# Sequence swaps in a minibinder against alpha N-terminal protein methyltransferase 1

The target was alpha N-terminal protein methyltransferase 1 from Mesangiospermae.

Target sequence: MDAGGLDSDGRGFSSAKEMWREEIGIGEAKDGSKRHEWYRKGIAYWQAVEASVDGVLGGYGHVNEADVKGSAAFLNTLLPNRFGTERRHLVALDCGSGIGRVTKNLLLRFFNEEFTPEVGRYDVIWIQWCIGQLPDDDFISFFKRAKAGLKPNGLFVVKENIASNGFVLDKEDHSITRSDLYFKQLFNQCGLYIYSTKDQKGFPEEIFAVKMYALVTEKPKGVSNGRSKRQRHKPALIKS

Starting binder sequence: MALYTLTVVFLVPFPDDDDGGFDFAFELEFEVWVNEDDDELELADDETFEEIFEKVMEKYEELREEYKKR

Computed backbone of the complex, before any changes:
Amino acid sequence: MDAGGLDSDGRGFSSAKEMWREEIGIGEAKDGSKRHEWYRKGIAYWQAVEASVDGVLGGYGHVNEADVKGSAAFLNTLLPNRFGTERRHLVALDCGSGIGRVTKNLLLRFFNEEFTPEVGRYDVIWIQWCIGQLPDDDFISFFKRAKAGLKPNGLFVVKENIASNGFVLDKEDHSITRSDLYFKQLFNQCGLYIYSTKDQKGFPEEIFAVKMYALVTEKPKGVSNGRSKRQRHKPALIKS
Amino acid sequence: MALYTLTVVFLVPFPDDDDGGFDFAFELEFEVWVNEDDDELELADDETFEEIFEKVMEKYEELREEYKKR
């Protein structure tokens, strides 16, 4: 689905393709100069942001506790379901989630160039509040490269702001907030499958909703992706 | 209920030094109790997640200050 969106000035786009063509020159001839400007402006914005917990959270420093609790609640279910309940030593890579927006600015260079994690090292690769800086093709490239870092049973966790529909382009920090459907389409293009999800709780209503996705590189057993009909009913958790 | 030892690797890219490359990482290790029926993850000692976050930020600042002096 190629849904439309808005920018932070209220301008509408009929599709994400239209927005990316305008913002980074996708589908136009050229040397990639618009794409380089996109990253340069995003980096410049975050370099100017105050280096503190409150500054990196845009004045919402108090949500840090809720953020950590939400992540812990997700892990509380995710880890035993994925890795079992026997005592285990797990290795995780944190792609900047715990250091805030200062590190996010620094990691933008890493994400848009040549990130390759140590091969086969990680049970979990955690990516939080930074992937919105990547245009769709760089998003896909990043995940295809980062897969090499996962152990066979490893997974990604993506924790991000969620637009209610389509996308919202922020013209000031040069990022987009993607909808749930948008993320699902991108994950599919990355060859990733949703293992589980959880909505963040405890955040103020005036900021974007936040969602956590656990993603795996192989189809989970017993879950059809698809077009096969008959869904299994009676999950223990029924959406409401 | 399960007990995990978690080693978390944090990437620490320093900006605008010579290379702009990704030169450093640091690791912290935690023991955590995980209970599927609970909404909270319990650290095996008296430490809180807020205290862990502060350790991460202190370590980052320590490395950042060391880097500036080079």
């Amino acid at each position: 689905m190629d849904a439309g969106g808005l920018d932070s000035d209220g301008r509408g786009f009929s599709s994400a393709k239209e927005m990316w063509r305008e913002e980074i020159g996708i589908g136009e001839a050229k040397d990639g100069s618009k794409r380089h400007e996109w990253y340069r402006k995003g980096i410049a914005y975050w370099q100017a942001v105050e280096a503190s917990v409150d500054g990196v959270l845009g004045g919402y420093g108090h949500v840090n506790e809720a953020d950590v609790k939400g992540s812990a609640a997700f892990l509380n279910t995710l880890l035993p379901n994925r890795f079992g309940t026997e005592r285990r030593h797990l290795v995780a890579l944190d792609c900047g989630s715990g250091i805030g927006r200062v590190t996010k600015n620094l990691l933008l260079r890493f994400f848009n160039e040549e990130f390759t994690p140590e091969v086969g090292r990680y049970d979990v690769i955690w990516i939080q509040w930074c992937i919105g800086q990547l245009p769709d093709d760089d998003f896909i490239s990043f995940f295809k490269r980062a897969k090499a870092g996962l152990k066979p049973n490893g997974l990604f966790v993506v924790k991000e702001n969620i637009a209610s529909n389509g996308f919202v382009l922020d013209k000031e920090d040069h990022s987009i907030t993607r909808s749930d459907l948008y993320f699902k389409q991108l994950f599919n293009q990355c060859g990733l499958y949703i293992y589980s999800t959880k909505d963040q709780k405890g955040f103020p209503e005036e900021i974007f909703a936040v969602k956590m996705y656990a993603l795996v590189t192989e189809k989970p057993k017993g879950v059809s992706n698809g077009r096969s009909k008959r869904q299994r009913h009676k999950p223990a958790l029924i959406k409401s | 209920m399960a007990l995990y030892t978690l080693t978390v690797v944090f990437l620490v890219p320093f900006p605008d030094d010579d290379d702009g490359g990704f030169d450093f990482a640091f690791e912290l290790e935690f023991e955590v109790w995980v209970n599927e029926d609970d909404d909270e993850l319990e650290l095996a000692d008296d430490e809180t997640f807020e205290e862990i976050f502060e350790k991460v930020m202190e370590k980052y600042e320590e490395l950042r200050e060391e880097y500036k002096k080079r």

All structures were computed, and the effect of each swap was inferred from the predicted interface rather than measured.

## Round 1: V8->T

Predicted affinity decreased with V8->T, in the binder's first strand. Both side chains only grazed target A92 and D94, but binder Y4 lost its hydrogen bond to the target L79 backbone, and binder M57 lost its packing against target I99. Threonine resembles valine in shape, so its added polarity may have unsettled the strand.

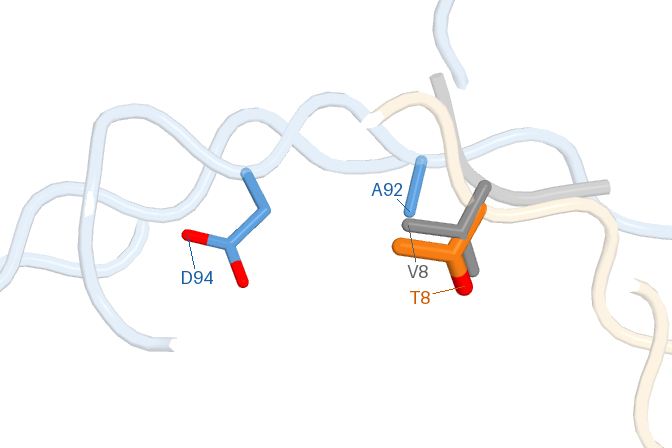
V8->T near target A92 and D94, with the old side chain gray, the new one orange and target residues blue. Here and below, any dashes link polar atoms that lie close in one sampled model; the discussion ignores those that don't recur across predictions.

## Round 2: K55->R

The helix swap K55->R left predicted binding essentially unchanged. Neither residue consistently reached the target, and the positive charge was conserved. The starting design remained the parent sequence.

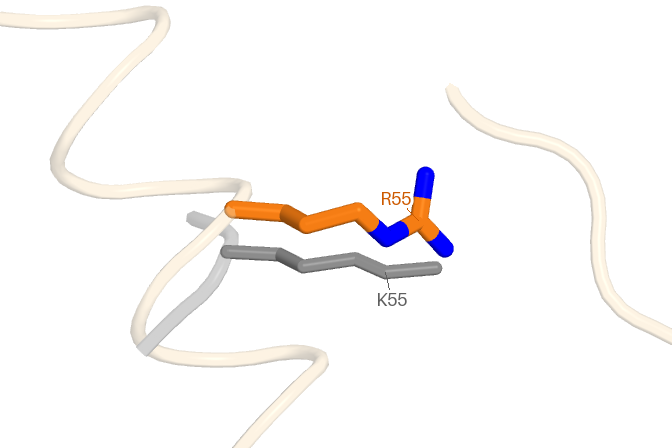
K55->R, with no target residue near enough to be drawn.

## Round 3: G21->A and E36->P

Together, G21->A in the second strand and E36->P in the following loop improved predicted binding, and both were carried forward. Binder position 21 made no lasting target contact before or after. E36 had rested against target P80, whereas proline only brushed target N76, T77 and P80. Nearby, binder E40 gained a salt bridge to target K69. Both swaps restrict backbone motion and may have steadied the binder, but their contributions were not separated.

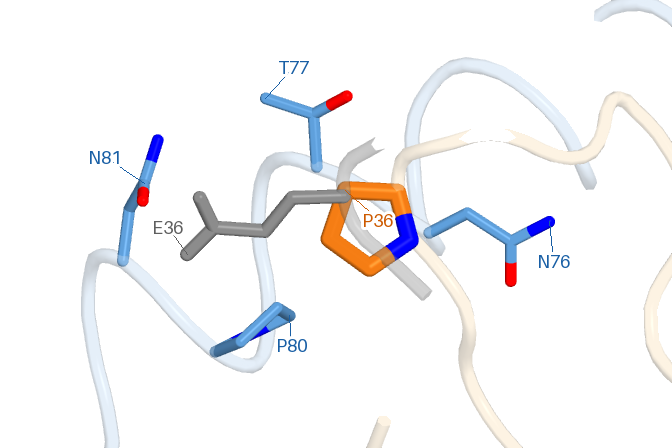
E36->P beside target N76, T77, P80 and N81.

## Round 4: V34->A

Computed binding went up with V34->A, in the second strand, and the swap entered the parent sequence. Alanine, like valine, lay against target N76 and P80. Binder E40 exchanged its backbone hydrogen bond to target N76 for packing against target A72 and A73, while binder L41 gained a main-chain hydrogen bond with A72. The smaller side chain probably let the loop settle closer to this target helix.

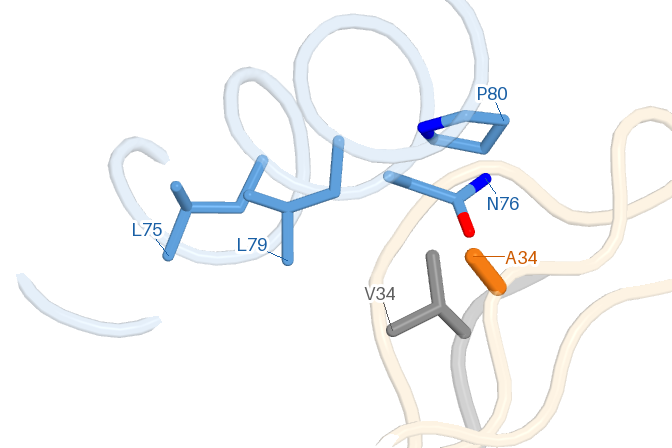
V34->A beside target L75, N76, L79 and P80.

## Round 5: L6->M and N35->S

Combining L6->M in the first strand with N35->S in the loop sharply reduced predicted binding. Methionine still contacted target L90, and serine kept the backbone hydrogen bond to target N76. However, the contacts that binder E40 and L41 had gained in round 4 disappeared. Either swap could have displaced the loop, and neither was kept.

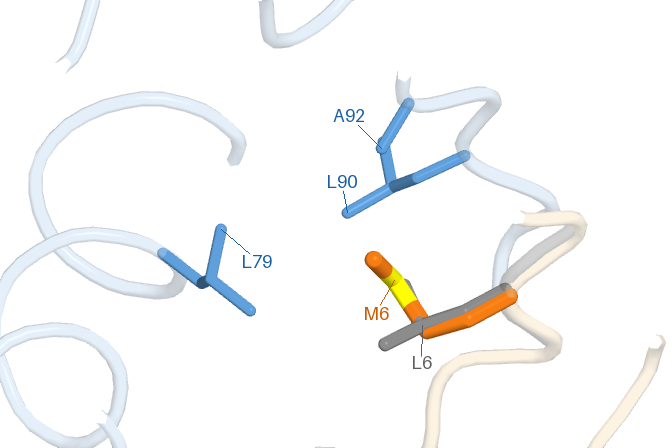
L6->M near target L79, L90 and A92.

## Round 6: N35->D

The calculation disfavored the loop swap N35->D. The backbone hydrogen bond to target N76 persisted, but packing was lost between binder E40 and target A72 and A73, and between binder P13 and target F110. Another negative charge in an already acidic loop may have altered its shape.

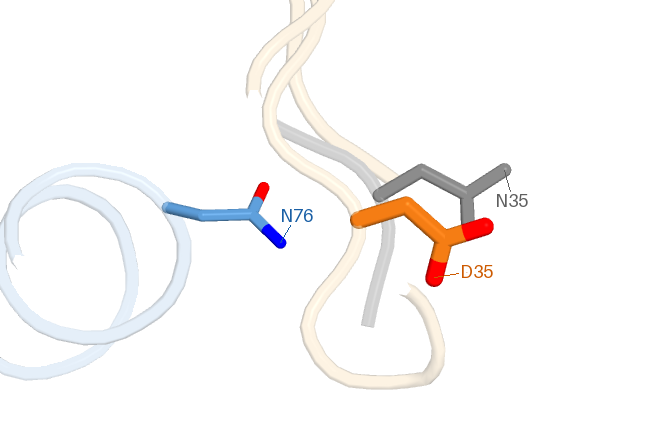
N35->D next to target N76.

## Round 7: A21->G and L41->M

Pairing the reversion A21->G with the loop swap L41->M caused a large decrease in predicted affinity. Either residue at binder position 21 only skimmed target R109. Methionine retained leucine's contacts with target A72, L75 and N76 but lost the main-chain hydrogen bond to A72, and binder E40 no longer sat against target A72 and A73. This suggested a poorly seated loop, although glycine's flexibility could also have contributed.

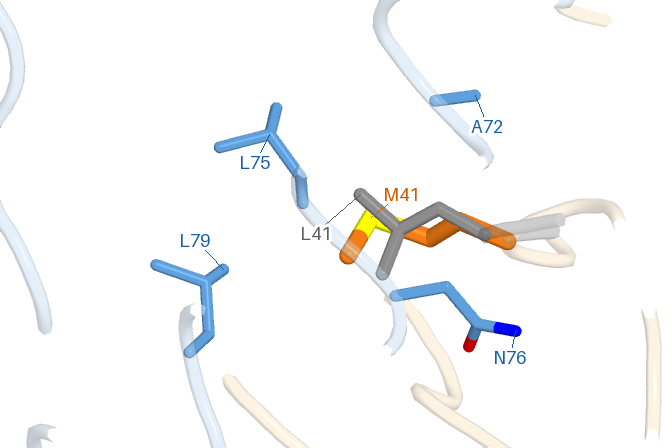
L41->M beside target A72, L75, N76 and L79.

## Round 8: P13->V

Predicted affinity increased with P13->V, in the first strand, and this variant became the parent sequence. Proline had contacted target L106, L107 and F110. Valine instead lay against target N105, L106 and R109 and formed a backbone hydrogen bond to N105. Replacing proline frees a backbone amide and suits strand geometry, which may explain the gain. It came despite lost packing between binder L11 and target F110, and between binder F53 and target N64.

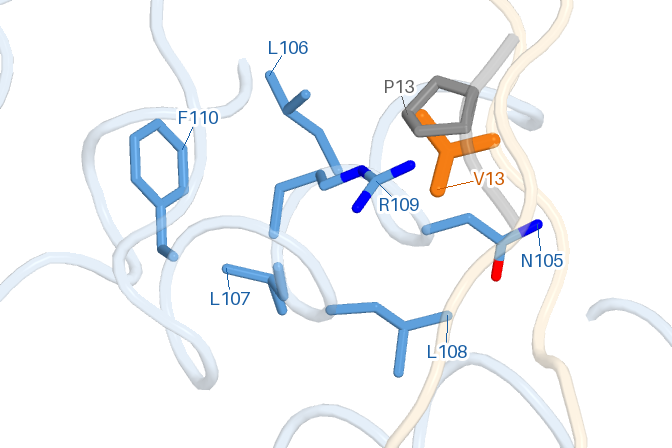
P13->V alongside target residues N105 through F110.

## Round 9: M57->E

With M57->E in the binder helix, computed binding went down. Both residues made only marginal contact with target I99, and binder F53 gained packing against target V68, so the contacts did not explain the decline. A charge near a hydrophobic surface may have been unfavorable.

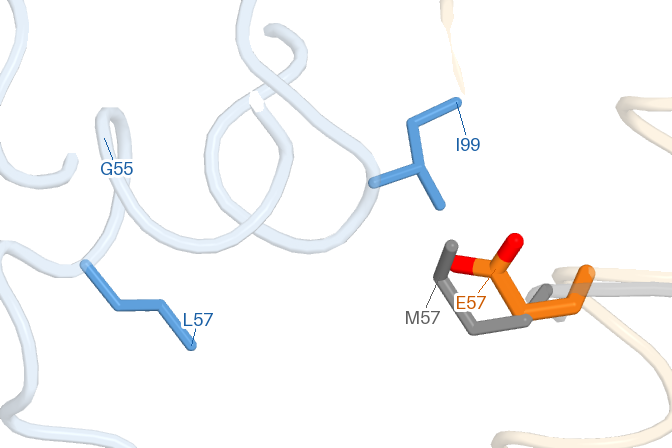
M57->E near target G55, L57 and I99.

## Round 10: E31->F and E40->R

E31->F in the second strand and E40->R in the loop were, as a pair, strongly disfavored by the calculation. The salt bridges from binder E31 to target R87 and from binder E40 to target K69 both vanished. Phenylalanine found no stable partner, and arginine gave up target A72 and A73 for a glancing contact with N76. Binder L41 also lost its main-chain bond to target A72. Lost charge complementarity was a likely cause, though neither swap was tested alone.

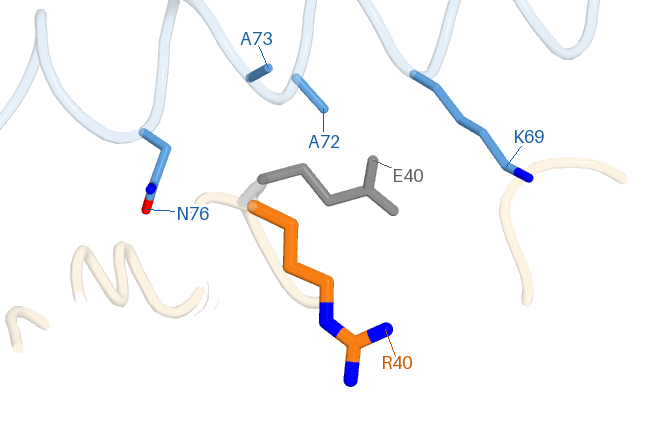
E40->R near target K69, A72, A73 and N76.

## Round 11: L6->I and M57->E

Predicted binding was reduced when L6->I accompanied M57->E. Leucine's packing against target L90 gave way to light contacts with target L79, H89 and L90, while binder position 57 grazed target L57 instead of I99. Binder L11 lost its main-chain hydrogen bond with target D94, and binder E40 lost its packing against target A72 and A73. Because M57->E had been unfavorable alone, isoleucine's share remained uncertain.

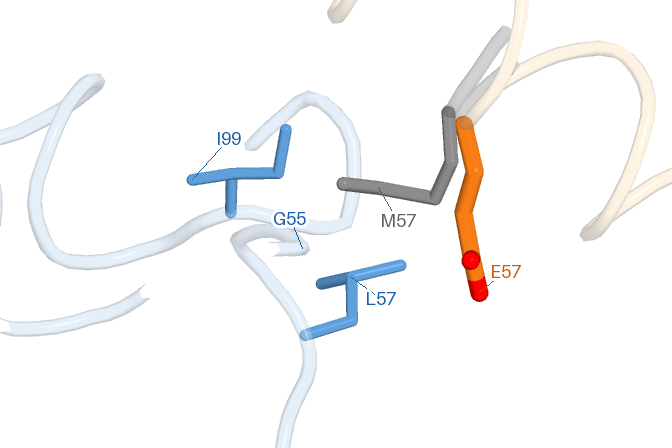
M57->E with target G55, L57 and I99.

## Round 12: A2->G

At the start of the first strand, A2->G lowered predicted affinity. Alanine had rested against target T85, which glycine scarcely reached. Binder P36 gained packing against target P80, but binder Y4 lost its bond to the target L79 backbone, and binder E40 slipped from target A72 and A73. Removing the methyl group may have loosened the strand's end.

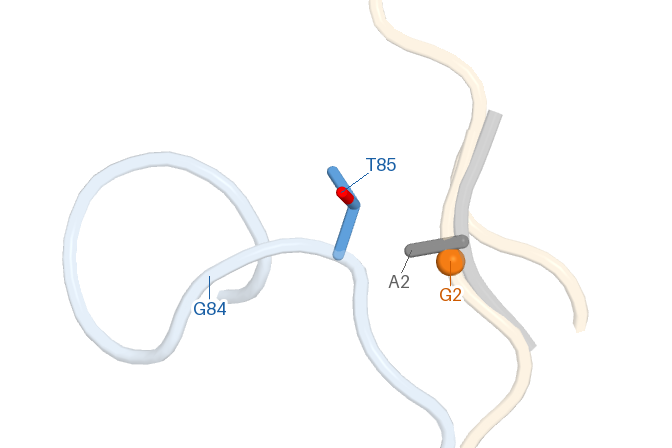
A2->G beside target G84 and T85.

## Round 13: L41->I

Computed binding fell with the loop swap L41->I. Isoleucine still contacted target A72 and N76, but lost both the packing against L75 and the main-chain hydrogen bond with A72. Methionine had also lacked that bond, suggesting that leucine's shape mattered beyond its hydrophobicity.

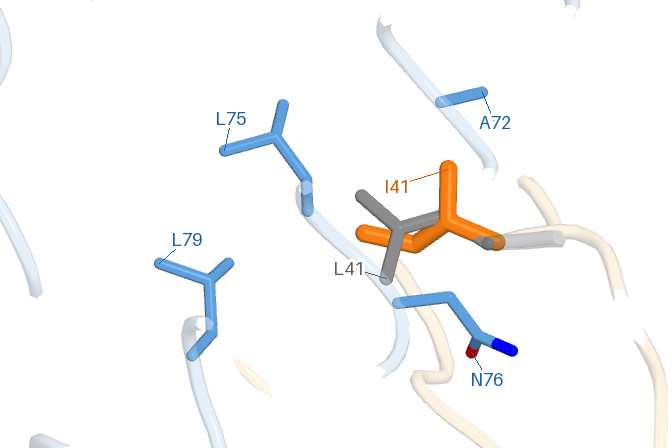
L41->I beside target A72, L75, N76 and L79.

## Round 14: L6->I and D23->L

The combination of L6->I with the second-strand swap D23->L decreased predicted affinity. Isoleucine again met target L90 only lightly. Binder position 23 traded a salt bridge to target R109 for hydrophobic contacts with target F110 and F115. Binder V13 gained a backbone hydrogen bond to target T103, while binder E40 lost its packing against target A73. The new contacts apparently did not offset the losses, but neither swap could be singled out.

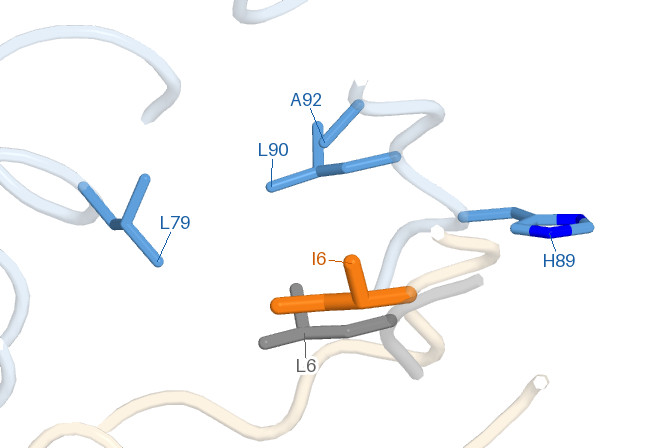
L6->I near target L79, H89, L90 and A92.

## Round 15: F14->Y

F14->Y, in the first strand, was disfavored by the calculation. Phenylalanine had brushed target N105 and L108, and tyrosine brushed only N105, while binder L41 gained packing against target L79. These small changes offered no clear explanation.

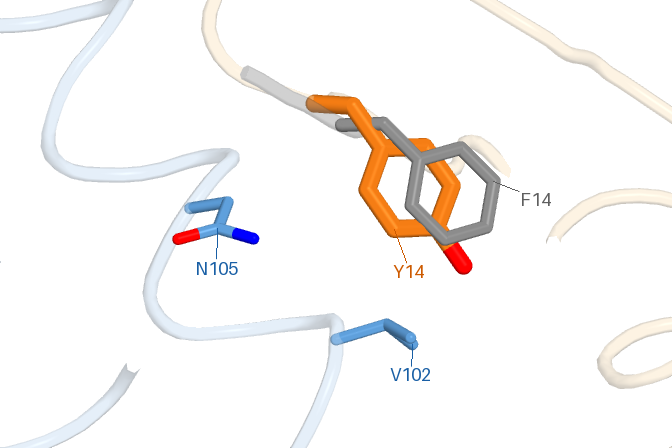
F14->Y near target V102 and N105.

## Final design and target preferences

The best design carried P13->V, G21->A, V34->A and E36->P, and its predicted binding was greatly improved over the start, with a confidently modelled interface.

Final binder sequence: MALYTLTVVFLVVFPDDDDGAFDFAFELEFEVWANPDDDELELADDETFEEIFEKVMEKYEELREEYKKR

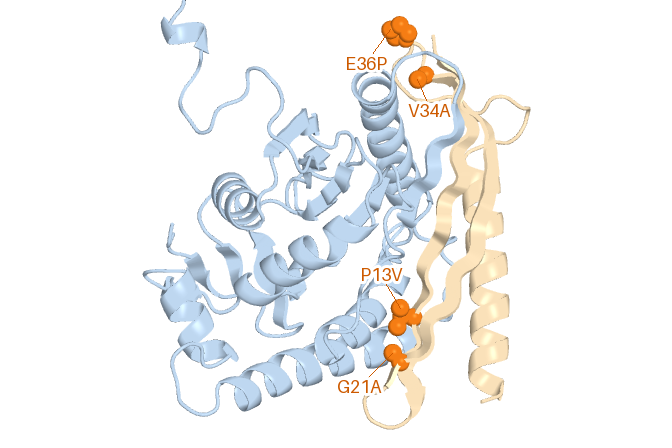
The final complex, with the target pale blue, the binder pale orange and side chains that differ from the start as orange spheres.

The predictions favored a binder strand paired with target R88 through D94 by the backbones of T5, V9 and L11. Along that binder strand, they preferred alanine to glycine at position 2, valine to threonine at 8, valine to proline at 13 and phenylalanine to tyrosine at 14. Binder Y4 added hydrogen bonds, and L6 lay against target L90. Replacements of L6 were disfavored, though only tested in pairs.

Against the target helix spanning K69 to P80, the calculation favored a small residue at binder position 34, asparagine over aspartate at 35 and leucine at 41. Proline at 36 was favored jointly with alanine at 21. Acidic binder residues D23, E27, E31 and E40 matched target R109, R121, R87 and K69, respectively, while aromatic binder residues F49, F53 and Y60 covered target V68, I99 and V102. The predictions argued against variants that removed salt bridges, placed glutamate at binder position 57 or drew E40 and L41 away from target A72.